# Side-chain requirements for a minibinder against a DUF488 protein

The site on this bacterial DUF488 domain-containing protein posed a mixed chemical problem. Formed largely by loops, it placed tryptophan and leucine side chains among arginines, lysines and exposed backbone groups, so a partner had to cover nonpolar surface without paying too much to strip water from polar neighbours.

The target sequence was: MQIEIKRIYDPVDESDGMRVLVDRLWPRGISKEQAHLDLWLKEIAPSNALRKQFCHQAEHWQSFQKGYYQELGENPHVDELKQIATEQPLTLIYAAKDPELNHALVLKNYLYGKEIQS

The starting design, a 93-residue minibinder, was: SSALVRAMASLLRATRRNHPGLYAWMMETIGNAMPWIEGESPEDIAEQIVLIAVTVVDGNPDLAEEREEALRALEEANGEDAAELVEFIRELQ

Here is the predicted structure of the unmutated complex.
Amino acid sequence: MQIEIKRIYDPVDESDGMRVLVDRLWPRGISKEQAHLDLWLKEIAPSNALRKQFCHQAEHWQSFQKGYYQELGENPHVDELKQIATEQPLTLIYAAKDPELNHALVLKNYLYGKEIQS
Amino acid sequence: SSALVRAMASLLRATRRNHPGLYAWMMETIGNAMPWIEGESPEDIAEQIVLIAVTVVDGNPDLAEEREEALRALEEANGEDAAELVEFIRELQ
């Protein structure tokens, strides 16, 4: 599997493969034509409750990752993403500005079967 | 009109009056999302509309009551209410 993450505001590249938006909300300032998305899979995004709890605060990052992993463990769209990634390169598209404290990175790690450091 | 449409109209009107830049951002984002979700159920489309609006105005105390009412009305809305909101928003676009 080849799974990468990329901000929707970064340049589109042919190497992106299947471009899947994994945010719950449509990104600010992006038209349909500018997005070059193959799929908007908002059902894979963290719940609104979890996002509210995290509020992009570093002190809540560990609990956010655990909560999102728990949500993903019950999410039927995880298998959909894995299937896409076995057939072609998959790029998880997101809008968040922080390259480290964002759910797309957590989702990528989950798809690779990585454990959260306790 | 439904409680959902009334709550959203109130939020949109207050936002346009007091925060025209947020209103412009809100309506642009809804318009850009619509082509991607136009084939979904009215309930799913209405949810996206309301969530965009309440997220754009979040953190503005003068809009807190309208924001909370829109969320509550969405939770209580049925499919007819949702379809009515979608139609109302399309007419504003």
């Amino acid at each position: 599997m080849q799974i990468e993450i990329k901000r929707i505001y970064d340049p589109v590249d042919e190497s992106d493969g299947m471009r899947v938006l994994v945010d719950r909300l449509w990104p600010r300032g992006i038209s349909k034509e500018q997005a070059h998305l193959d799929l908007w899979l908002k059902e894979i995004a963290p719940s609104n409750a979890l996002r509210k709890q995290f509020c992009h605060q570093a002190e809540h990052w560990q609990s956010f990752q655990k909560g999102y992993y728990q949500e993903l463990g019950e999410n039927p769209h995880v298998d959909e993403l894995k299937q896409i990634a076995t057939e072609q390169p998959l790029t998880l598209i997101y809008a968040a500005k922080d390259p480290e404290l964002n759910h797309a990175l957590v989702l990528k790690n989950y798809l690779y079967g990585k454990e959260i450091q306790s | 009109s439904s409680a959902l449409v009334r709550a959203m109209a109130s939020l949109l009107r207050a936002t346009r009056r007091n925060h025209p830049g947020l209103y412009a951002w809100m309506m642009e984002t809804i318009g850009n999302a619509m082509p991607w979700i136009e084939g979904e159920s009215p309930e799913d489309i209405a949810e996206q509309i309301v969530l965009i609006a309440v997220t754009v105005v979040d953190g503005n105390p003068d809009l807190a009551e309208e924001r909370e009412e829109a969320l509550r009305a969405l939770e209580e809305a049925n499919g007819e209410d949702a379809a009515e909101l979608v139609e109302f928003i399309r007419e504003l676009q």

All structures and binding changes described here were predictions of a computational model, and none was observed experimentally. Each candidate was made from, and compared with, the best design up to that point, called the parent sequence.

## The second helix and the loop that follows it

The first candidate carried aspartate in place of Pro35, a residue of the binder's second helix that only grazed target Lys32. Under this mutation, the interface was predicted to become far stronger. Aspartate also made only marginal contact with that lysine, although binder Trp36 now reached target Asp38. Because proline cannot donate a backbone hydrogen bond, its removal probably allowed a more regular helix. Asp35 was carried forward.

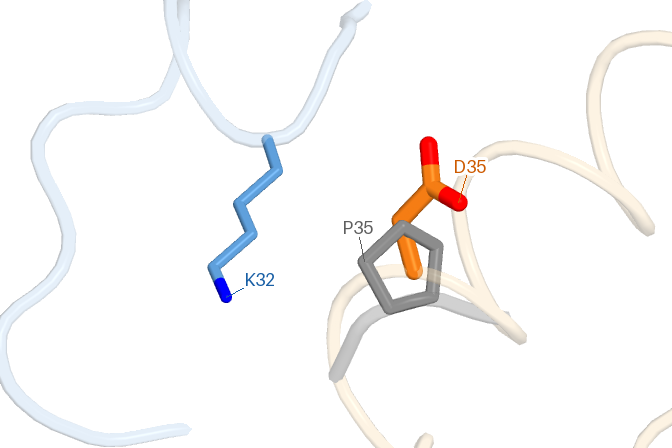
Aspartate (orange) in place of binder Pro35 (gray), with target Lys32 (blue). These views use one predicted model apiece and draw its polar contacts as dashes; the text goes by what most predictions agree on, which may be fewer bonds.

The next candidate combined leucine in place of Asn32 with lysine in place of Glu40. The asparagine had touched target Trp26, Ile30 and Ser31 and hydrogen-bonded to the Ile30 backbone, while the glutamate had formed a salt bridge with target Lys42. Against the target, this variant was predicted to perform far worse than the parent sequence. No reliable binding arrangement emerged. Loss of the hydrogen bond and reversal of the charge were both plausible causes.

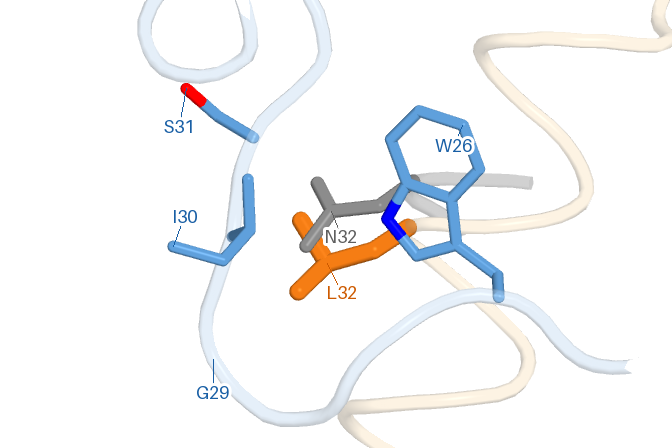
Leucine in place of binder Asn32, with target Trp26, Gly29, Ile30 and Ser31.

Glutamate in place of Asn32 altered the same partner of the target's Ile30 backbone, this time alone. The modelled interaction suffered greatly. The binder adopted a different pose, in which Glu32 formed salt bridges with target Arg24 and Lys42. A carboxylate cannot donate a hydrogen bond as an amide does, which may explain why the original arrangement was lost.

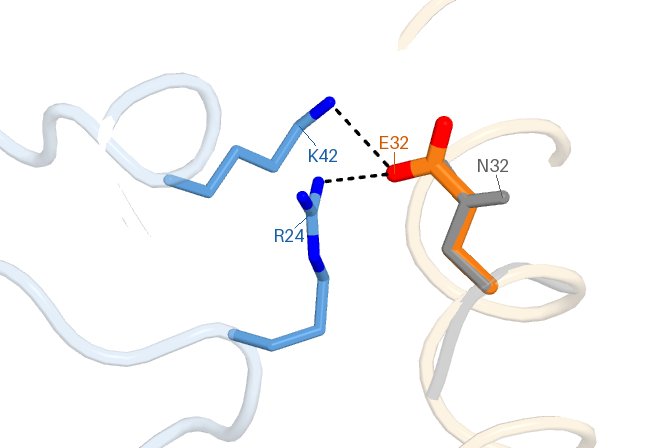
Glutamate in place of binder Asn32, with target Arg24 and Lys42 and the old binder laid onto the new pose.

## Around target Leu25, Trp26 and the basic helix

On the binder's third helix, one candidate carried aspartate in place of both Val54 and Thr55. The valine had made no steady target contact, and the threonine had rested against target Leu25. In silico, this variant's affinity improved over the parent sequence. Binder Asp54 formed a salt bridge with target Lys52, and binder Asp55 paired with target Arg51 while still touching Leu25. Binder Gln48 and Ile52 also met target Leu25, and binder Leu51 met target Asn48. Charge complementarity probably drew the helix closer, and both mutations were retained.

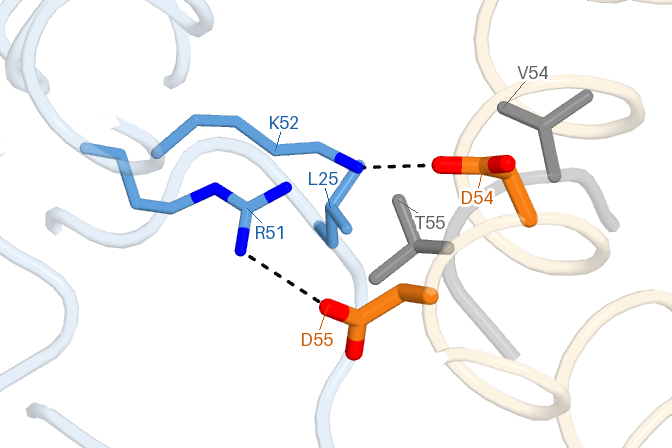
Aspartates in place of binder Val54 and Thr55, with target Leu25, Arg51 and Lys52.

Isoleucine in place of Thr29 changed a second-helix residue that lay against target Trp26. With this mutation, predicted binding weakened. Isoleucine touched target Trp26 and Arg28, and binder Asp58 paired with target Lys52. However, binder Asn32, Gln48 and Leu51 lost their packing against target Ile30, Leu25 and Asn48, respectively. The larger side chain may have disturbed the seating of both helices.

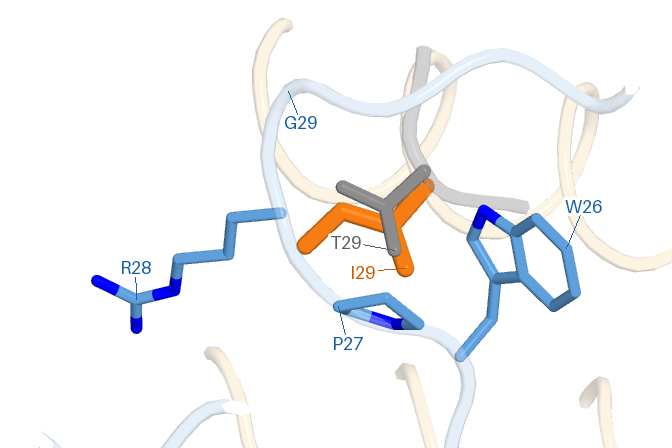
Isoleucine in place of binder Thr29, with target Trp26, Pro27, Arg28 and Gly29.

Glycine in place of Asp55 altered the binder position that met target Leu25 and Arg51. This variant was expected to bind the target worse. The salt bridge disappeared, glycine scarcely reached the leucine, and binder Gln48 and Leu51 lost nearby contacts. The missing side chain was the likely cause, perhaps compounded by glycine's low helix propensity.

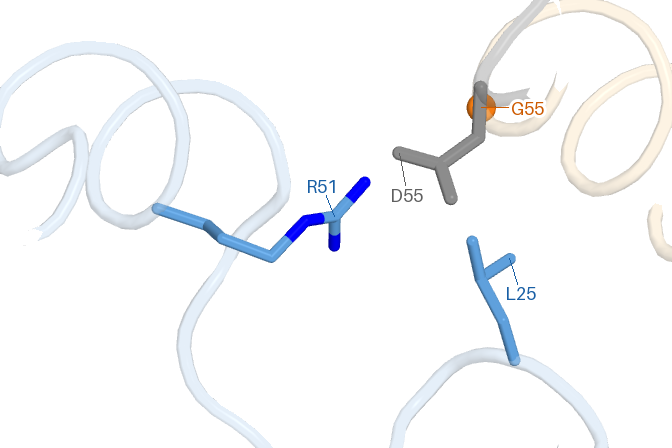
Glycine in place of binder Asp55, with target Leu25 and Arg51.

The following candidate had glutamine in place of Asp54, the partner of target Lys52. Under this mutation, the computed interface became weaker. Glutamine found no lasting target contact, and other contacts were unchanged, suggesting that the negative charge itself contributed and that polarity alone was insufficient.

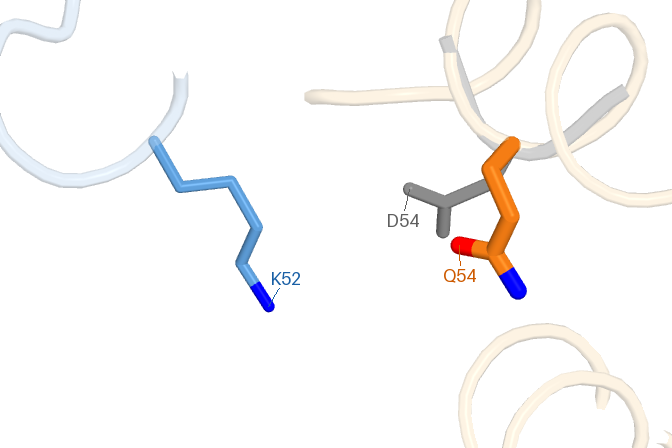
Glutamine in place of binder Asp54, with target Lys52.

Methionine in place of Ile52 lengthened a binder side chain that sat against target Leu25. Against the target, this variant performed far worse than the parent sequence in the predictions. Methionine reached target Trp26 as well as Leu25, but binder Thr29 lost the former and binder Gln48 the latter. The longer chain may have crowded its neighbours out of a space suited to a compact, branched residue.

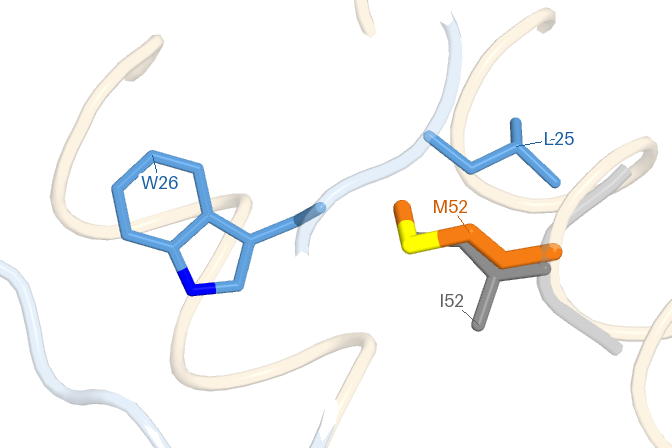
Methionine in place of binder Ile52, with target Leu25 and Trp26.

## The tryptophan patch and the periphery

Tyrosine in place of Trp36 was paired with phenylalanine in place of Asp54. The tryptophan had spanned target Trp26, Lys32, Leu37, Leu39 and Trp40, and the aspartate had engaged target Lys52. The predicted interaction suffered. Tyrosine kept those contacts except target Leu39, while phenylalanine lay against target Lys52 with no charge to offer. The lost salt bridge was a plausible cause, although this candidate could not separate the mutations.

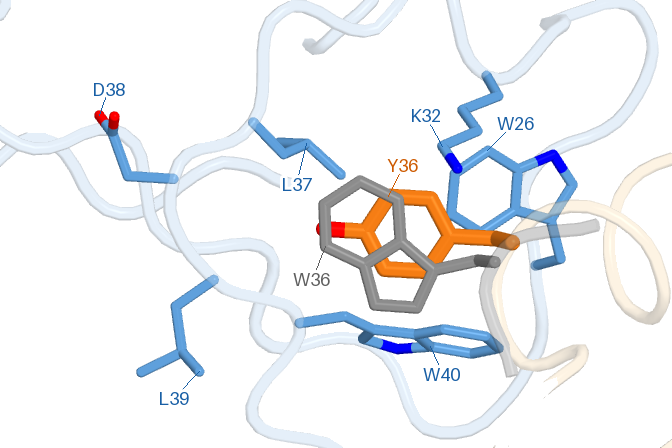
Tyrosine in place of binder Trp36, with target Trp26, Lys32, Leu37, Leu39 and Trp40.

The same positions, facing the same target residues, then received isoleucine in place of Trp36 and tyrosine in place of Asp54. In silico, affinity declined sharply relative to the parent sequence. Isoleucine missed target Leu37 and Leu39, and tyrosine made no steady contact. Binder Thr29, Asn32 and Asp55 also lost packing. Poorer coverage of the nonpolar patch may have added to the cost of removing the charge.

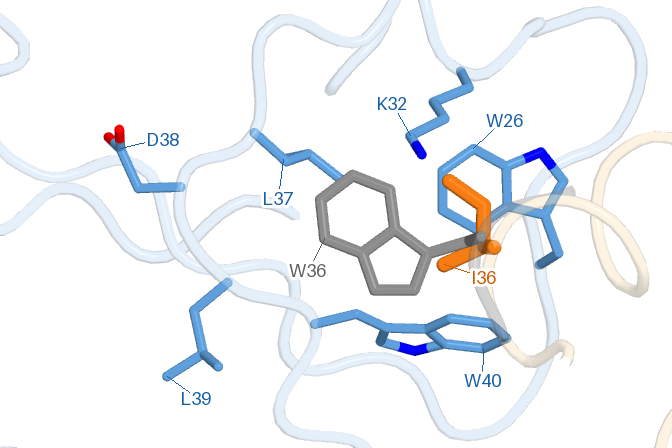
Isoleucine in place of binder Trp36, with target Trp26, Lys32, Leu37, Leu39 and Trp40.

Glutamate in place of Arg67 reversed a charge on the binder's fourth helix, at a position without steady target contact. With this mutation, modelled binding weakened. Glutamate likewise found no partner, while binder Leu51 gained contact with target Arg24 and binder Gln48 lost target Leu25. These contacts did not clearly explain the result.

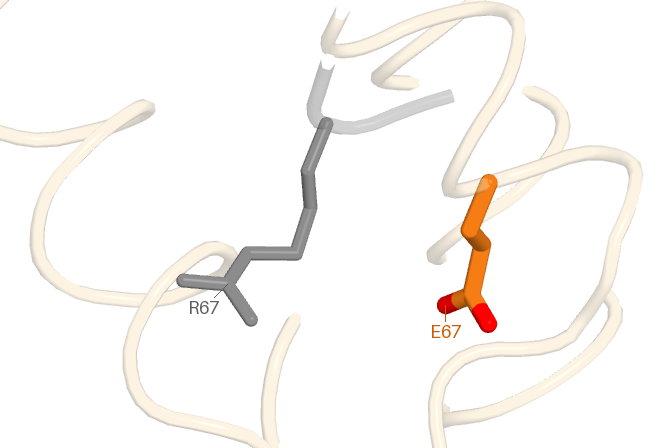
Glutamate in place of binder Arg67, with the old binder laid onto the new pose and no target residue close enough to draw.

## Target Trp40 and the neighbouring loops

Leucine in place of Gln48 changed a third-helix residue that had hydrogen-bonded to the backbone of target Arg24 and touched target Leu25 and Trp40. The variant was predicted to bind the target worse. Leucine retained only the tryptophan contact, and a new backbone hydrogen bond between binder Asp55 and target Arg28 apparently did not compensate. The position probably needed a polar group able to meet the target's backbone.

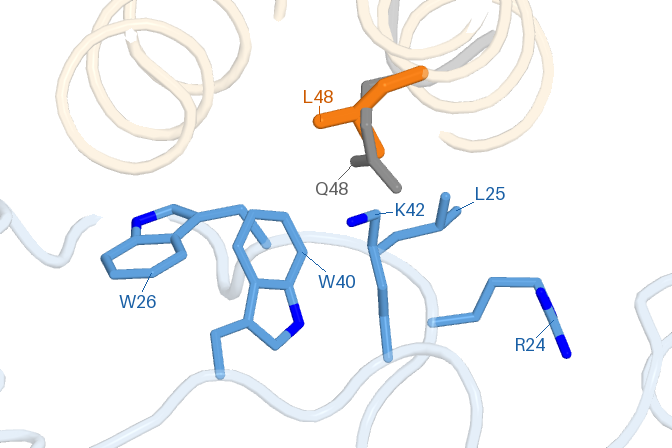
Leucine in place of binder Gln48, with target Arg24, Leu25, Trp26, Trp40 and Lys42.

Methionine in place of Ile37 lengthened a second-helix side chain that sat against target Trp40. Under this mutation, the interface was predicted to become stronger. Methionine kept the same partner, while binder Asp55 gained a salt bridge with target Arg28 and binder Trp25 lost contact with that arginine. The flexible, sulfur-containing chain may have fitted the indole ring better, or the benefit may have come through the new charge pair. Met37 joined the parent sequence.

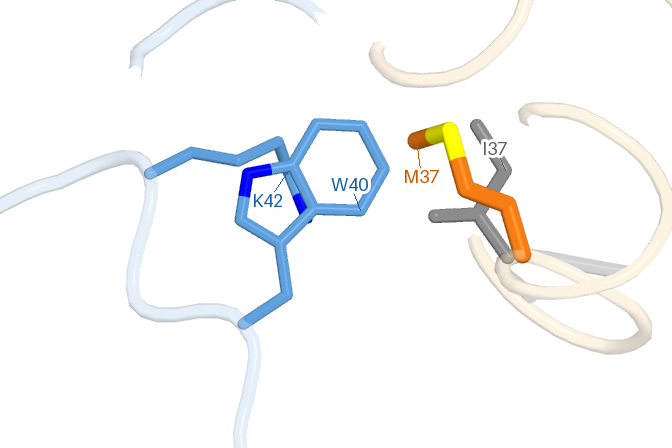
Methionine in place of binder Ile37, with target Trp40 and Lys42.

Another candidate combined phenylalanine in place of Trp36 with glutamate in place of Asp55. The tryptophan had covered the patch around target Trp26 and Trp40, and the aspartate had met target Leu25, Arg28 and Arg51. Against the target, its computed performance was on par with the parent sequence, which was kept. Phenylalanine missed target Leu39, and glutamate lost target Arg28, which returned to binder Trp25. Conserving an aromatic ring and an acid probably preserved the main interactions.

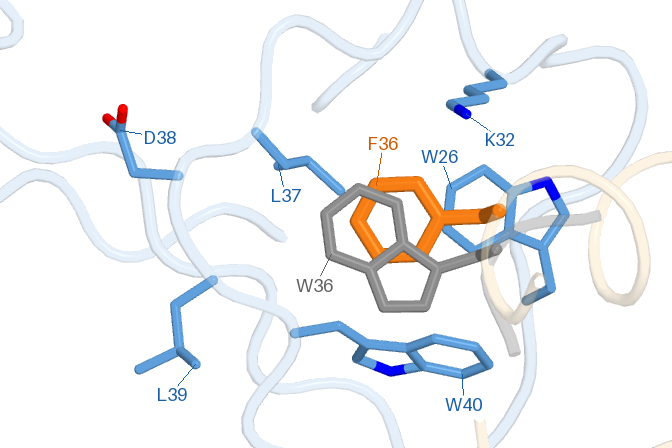
Phenylalanine in place of binder Trp36, with target Trp26, Lys32, Leu37, Leu39 and Trp40.

Valine in place of Asn32 revisited the binder residue hydrogen-bonded to the backbone of target Ile30. The interaction was predicted to suffer severely. Valine touched target Trp26, Ser31 and Lys32 but no longer engaged Ile30, and binder Asp35 gained a salt bridge with target Lys32. As with the earlier mutations here, loss of the amide was the likeliest explanation.

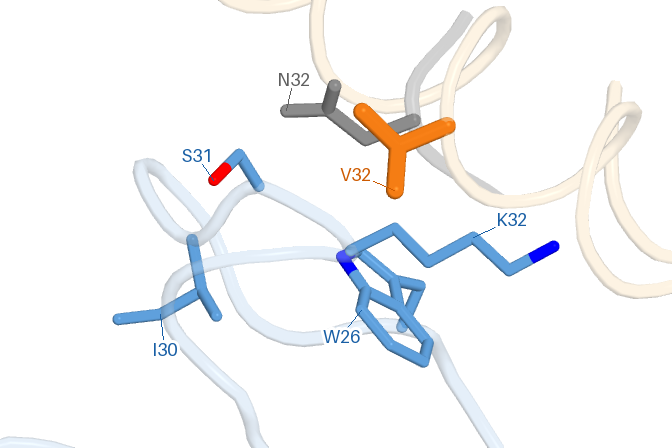
Valine in place of binder Asn32, with target Trp26, Ile30, Ser31 and Lys32.

The next mutation put tryptophan in place of Gln48, which in this parent sequence hydrogen-bonded to the backbones of target Arg24 and Trp26 and touched target Leu25 and Trp40. In silico, affinity fell steeply. The pose shifted, with the indole lying against target Arg24, Lys42 and Glu43, and binder Asn32 lost its hydrogen bond to target Ile30. The bulky ring probably displaced the binder, spreading the damage to the second helix.

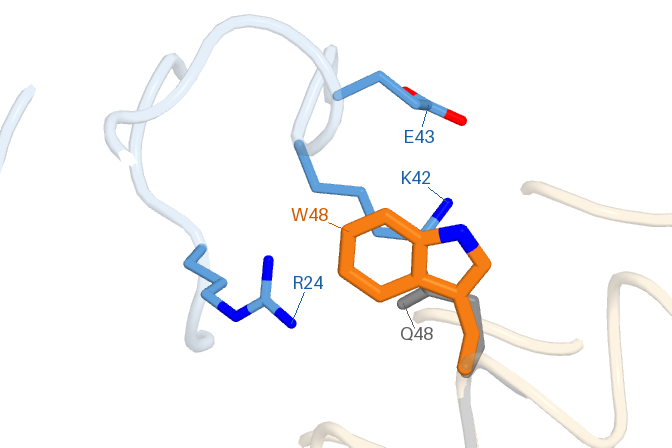
Tryptophan in place of binder Gln48, with target Arg24, Lys42 and Glu43 and the old binder laid onto the new pose.

Tyrosine in place of Trp36, the binder residue spanning the patch around target Trp26 and Trp40, was then examined alone. With this mutation, predicted binding held steady, and the parent sequence was kept. Tyrosine again missed only target Leu39, so that contact appeared dispensable. This suggested that phenylalanine at binder position 54 had caused the earlier paired decline, although the parent sequence had since changed.

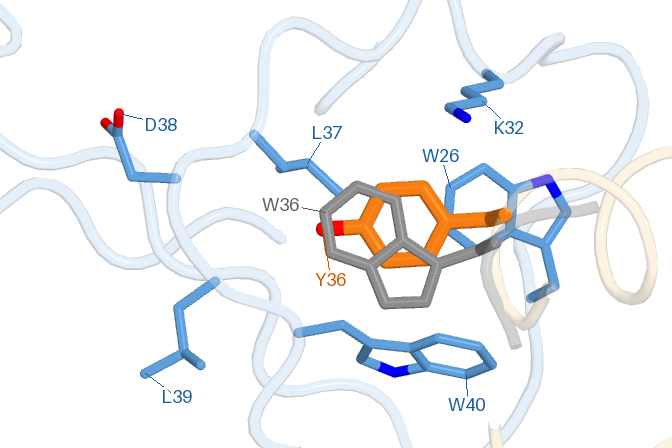
Tyrosine in place of binder Trp36, with target Trp26, Lys32, Leu37, Asp38, Leu39 and Trp40.

Arginine in place of Gln48 exchanged the amide that met the backbones of target Arg24 and Trp26 for a longer, charged group. This variant was expected to bind the target far worse. Arginine touched target Trp40 and Lys42 but lay close to the positive charges of target Arg24 and Lys42. The pose shifted, and binder Asn32 lost packing against target Ile30 and Ser31. Both repulsion and size probably contributed.

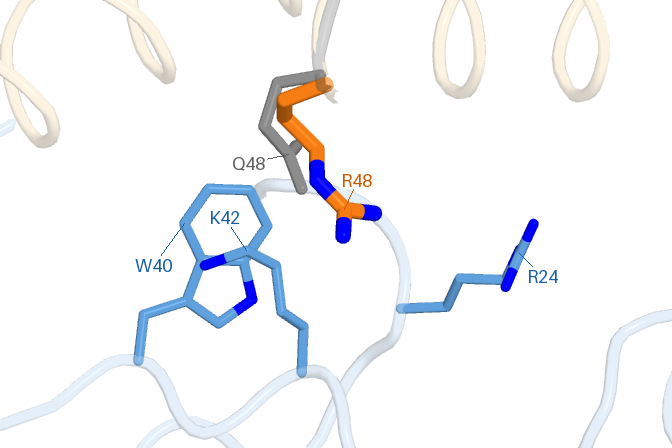
Arginine in place of binder Gln48, with target Arg24, Trp40 and Lys42 and the old binder laid onto the new pose.

Tyrosine in place of Leu51 changed a third-helix residue that rested against target Leu25 and Asn48. Under this mutation, the modelled interface became neither stronger nor weaker, and the parent sequence was kept. Tyrosine only brushed those residues, and binder Gln48 lost its hydrogen bond to target Trp26, while binder Trp25 regained target Arg28. These changes may have been minor or may have offset one another.

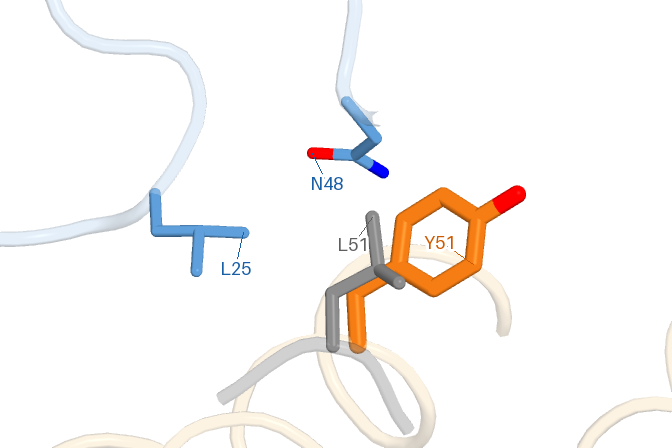
Tyrosine in place of binder Leu51, with target Leu25 and Asn48.

## The interface as a whole

The best design of the series carried aspartate in place of Pro35, Val54 and Thr55, and methionine in place of Ile37. It was predicted to bind far better than the starting design, and its interface was modelled with confidence.

Its sequence was: SSALVRAMASLLRATRRNHPGLYAWMMETIGNAMDWMEGESPEDIAEQIVLIADDVVDGNPDLAEEREEALRALEEANGEDAAELVEFIRELQ

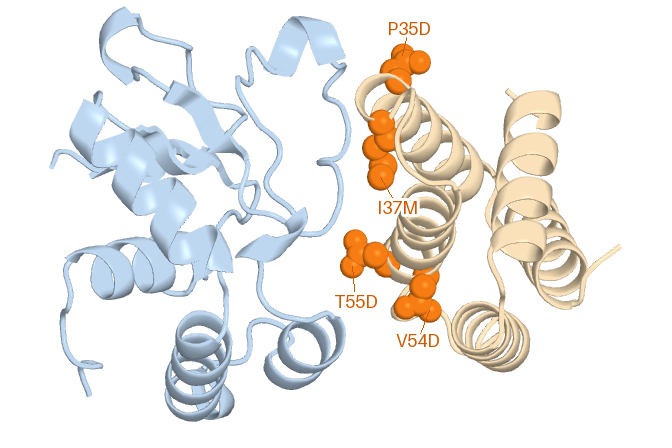
The whole final complex, with the target in pale blue, the binder in pale orange and the side chains that differ from the start as orange spheres.

The predictions favored a binder anchored to the target's loop backbone by neutral amides, with binder Asn32 meeting target Ile30 and binder Gln48 meeting target Arg24 and Trp26. Around target Trp26 and Trp40, they favored an aromatic ring at binder position 36, where tyrosine served about as well as tryptophan, together with methionine at 37 and threonine at 29. On the third helix, they favored isoleucine at 52 against target Leu25 and acids at 54 and 55 facing target Lys52, Arg51 and Arg28, while position 51 accepted leucine or tyrosine. Binder Glu40 paired with target Lys42, although its contribution was never isolated.

The predictions argued against proline at binder position 35, larger nonpolar residues at 29 and 52, and removal of the acid at 54 or 55. Negative charge was not helpful everywhere, as glutamate at 32 and 67 showed. Most consistently, they disfavored replacing the amides at 32 and 48, even when the new side chain made contacts of its own.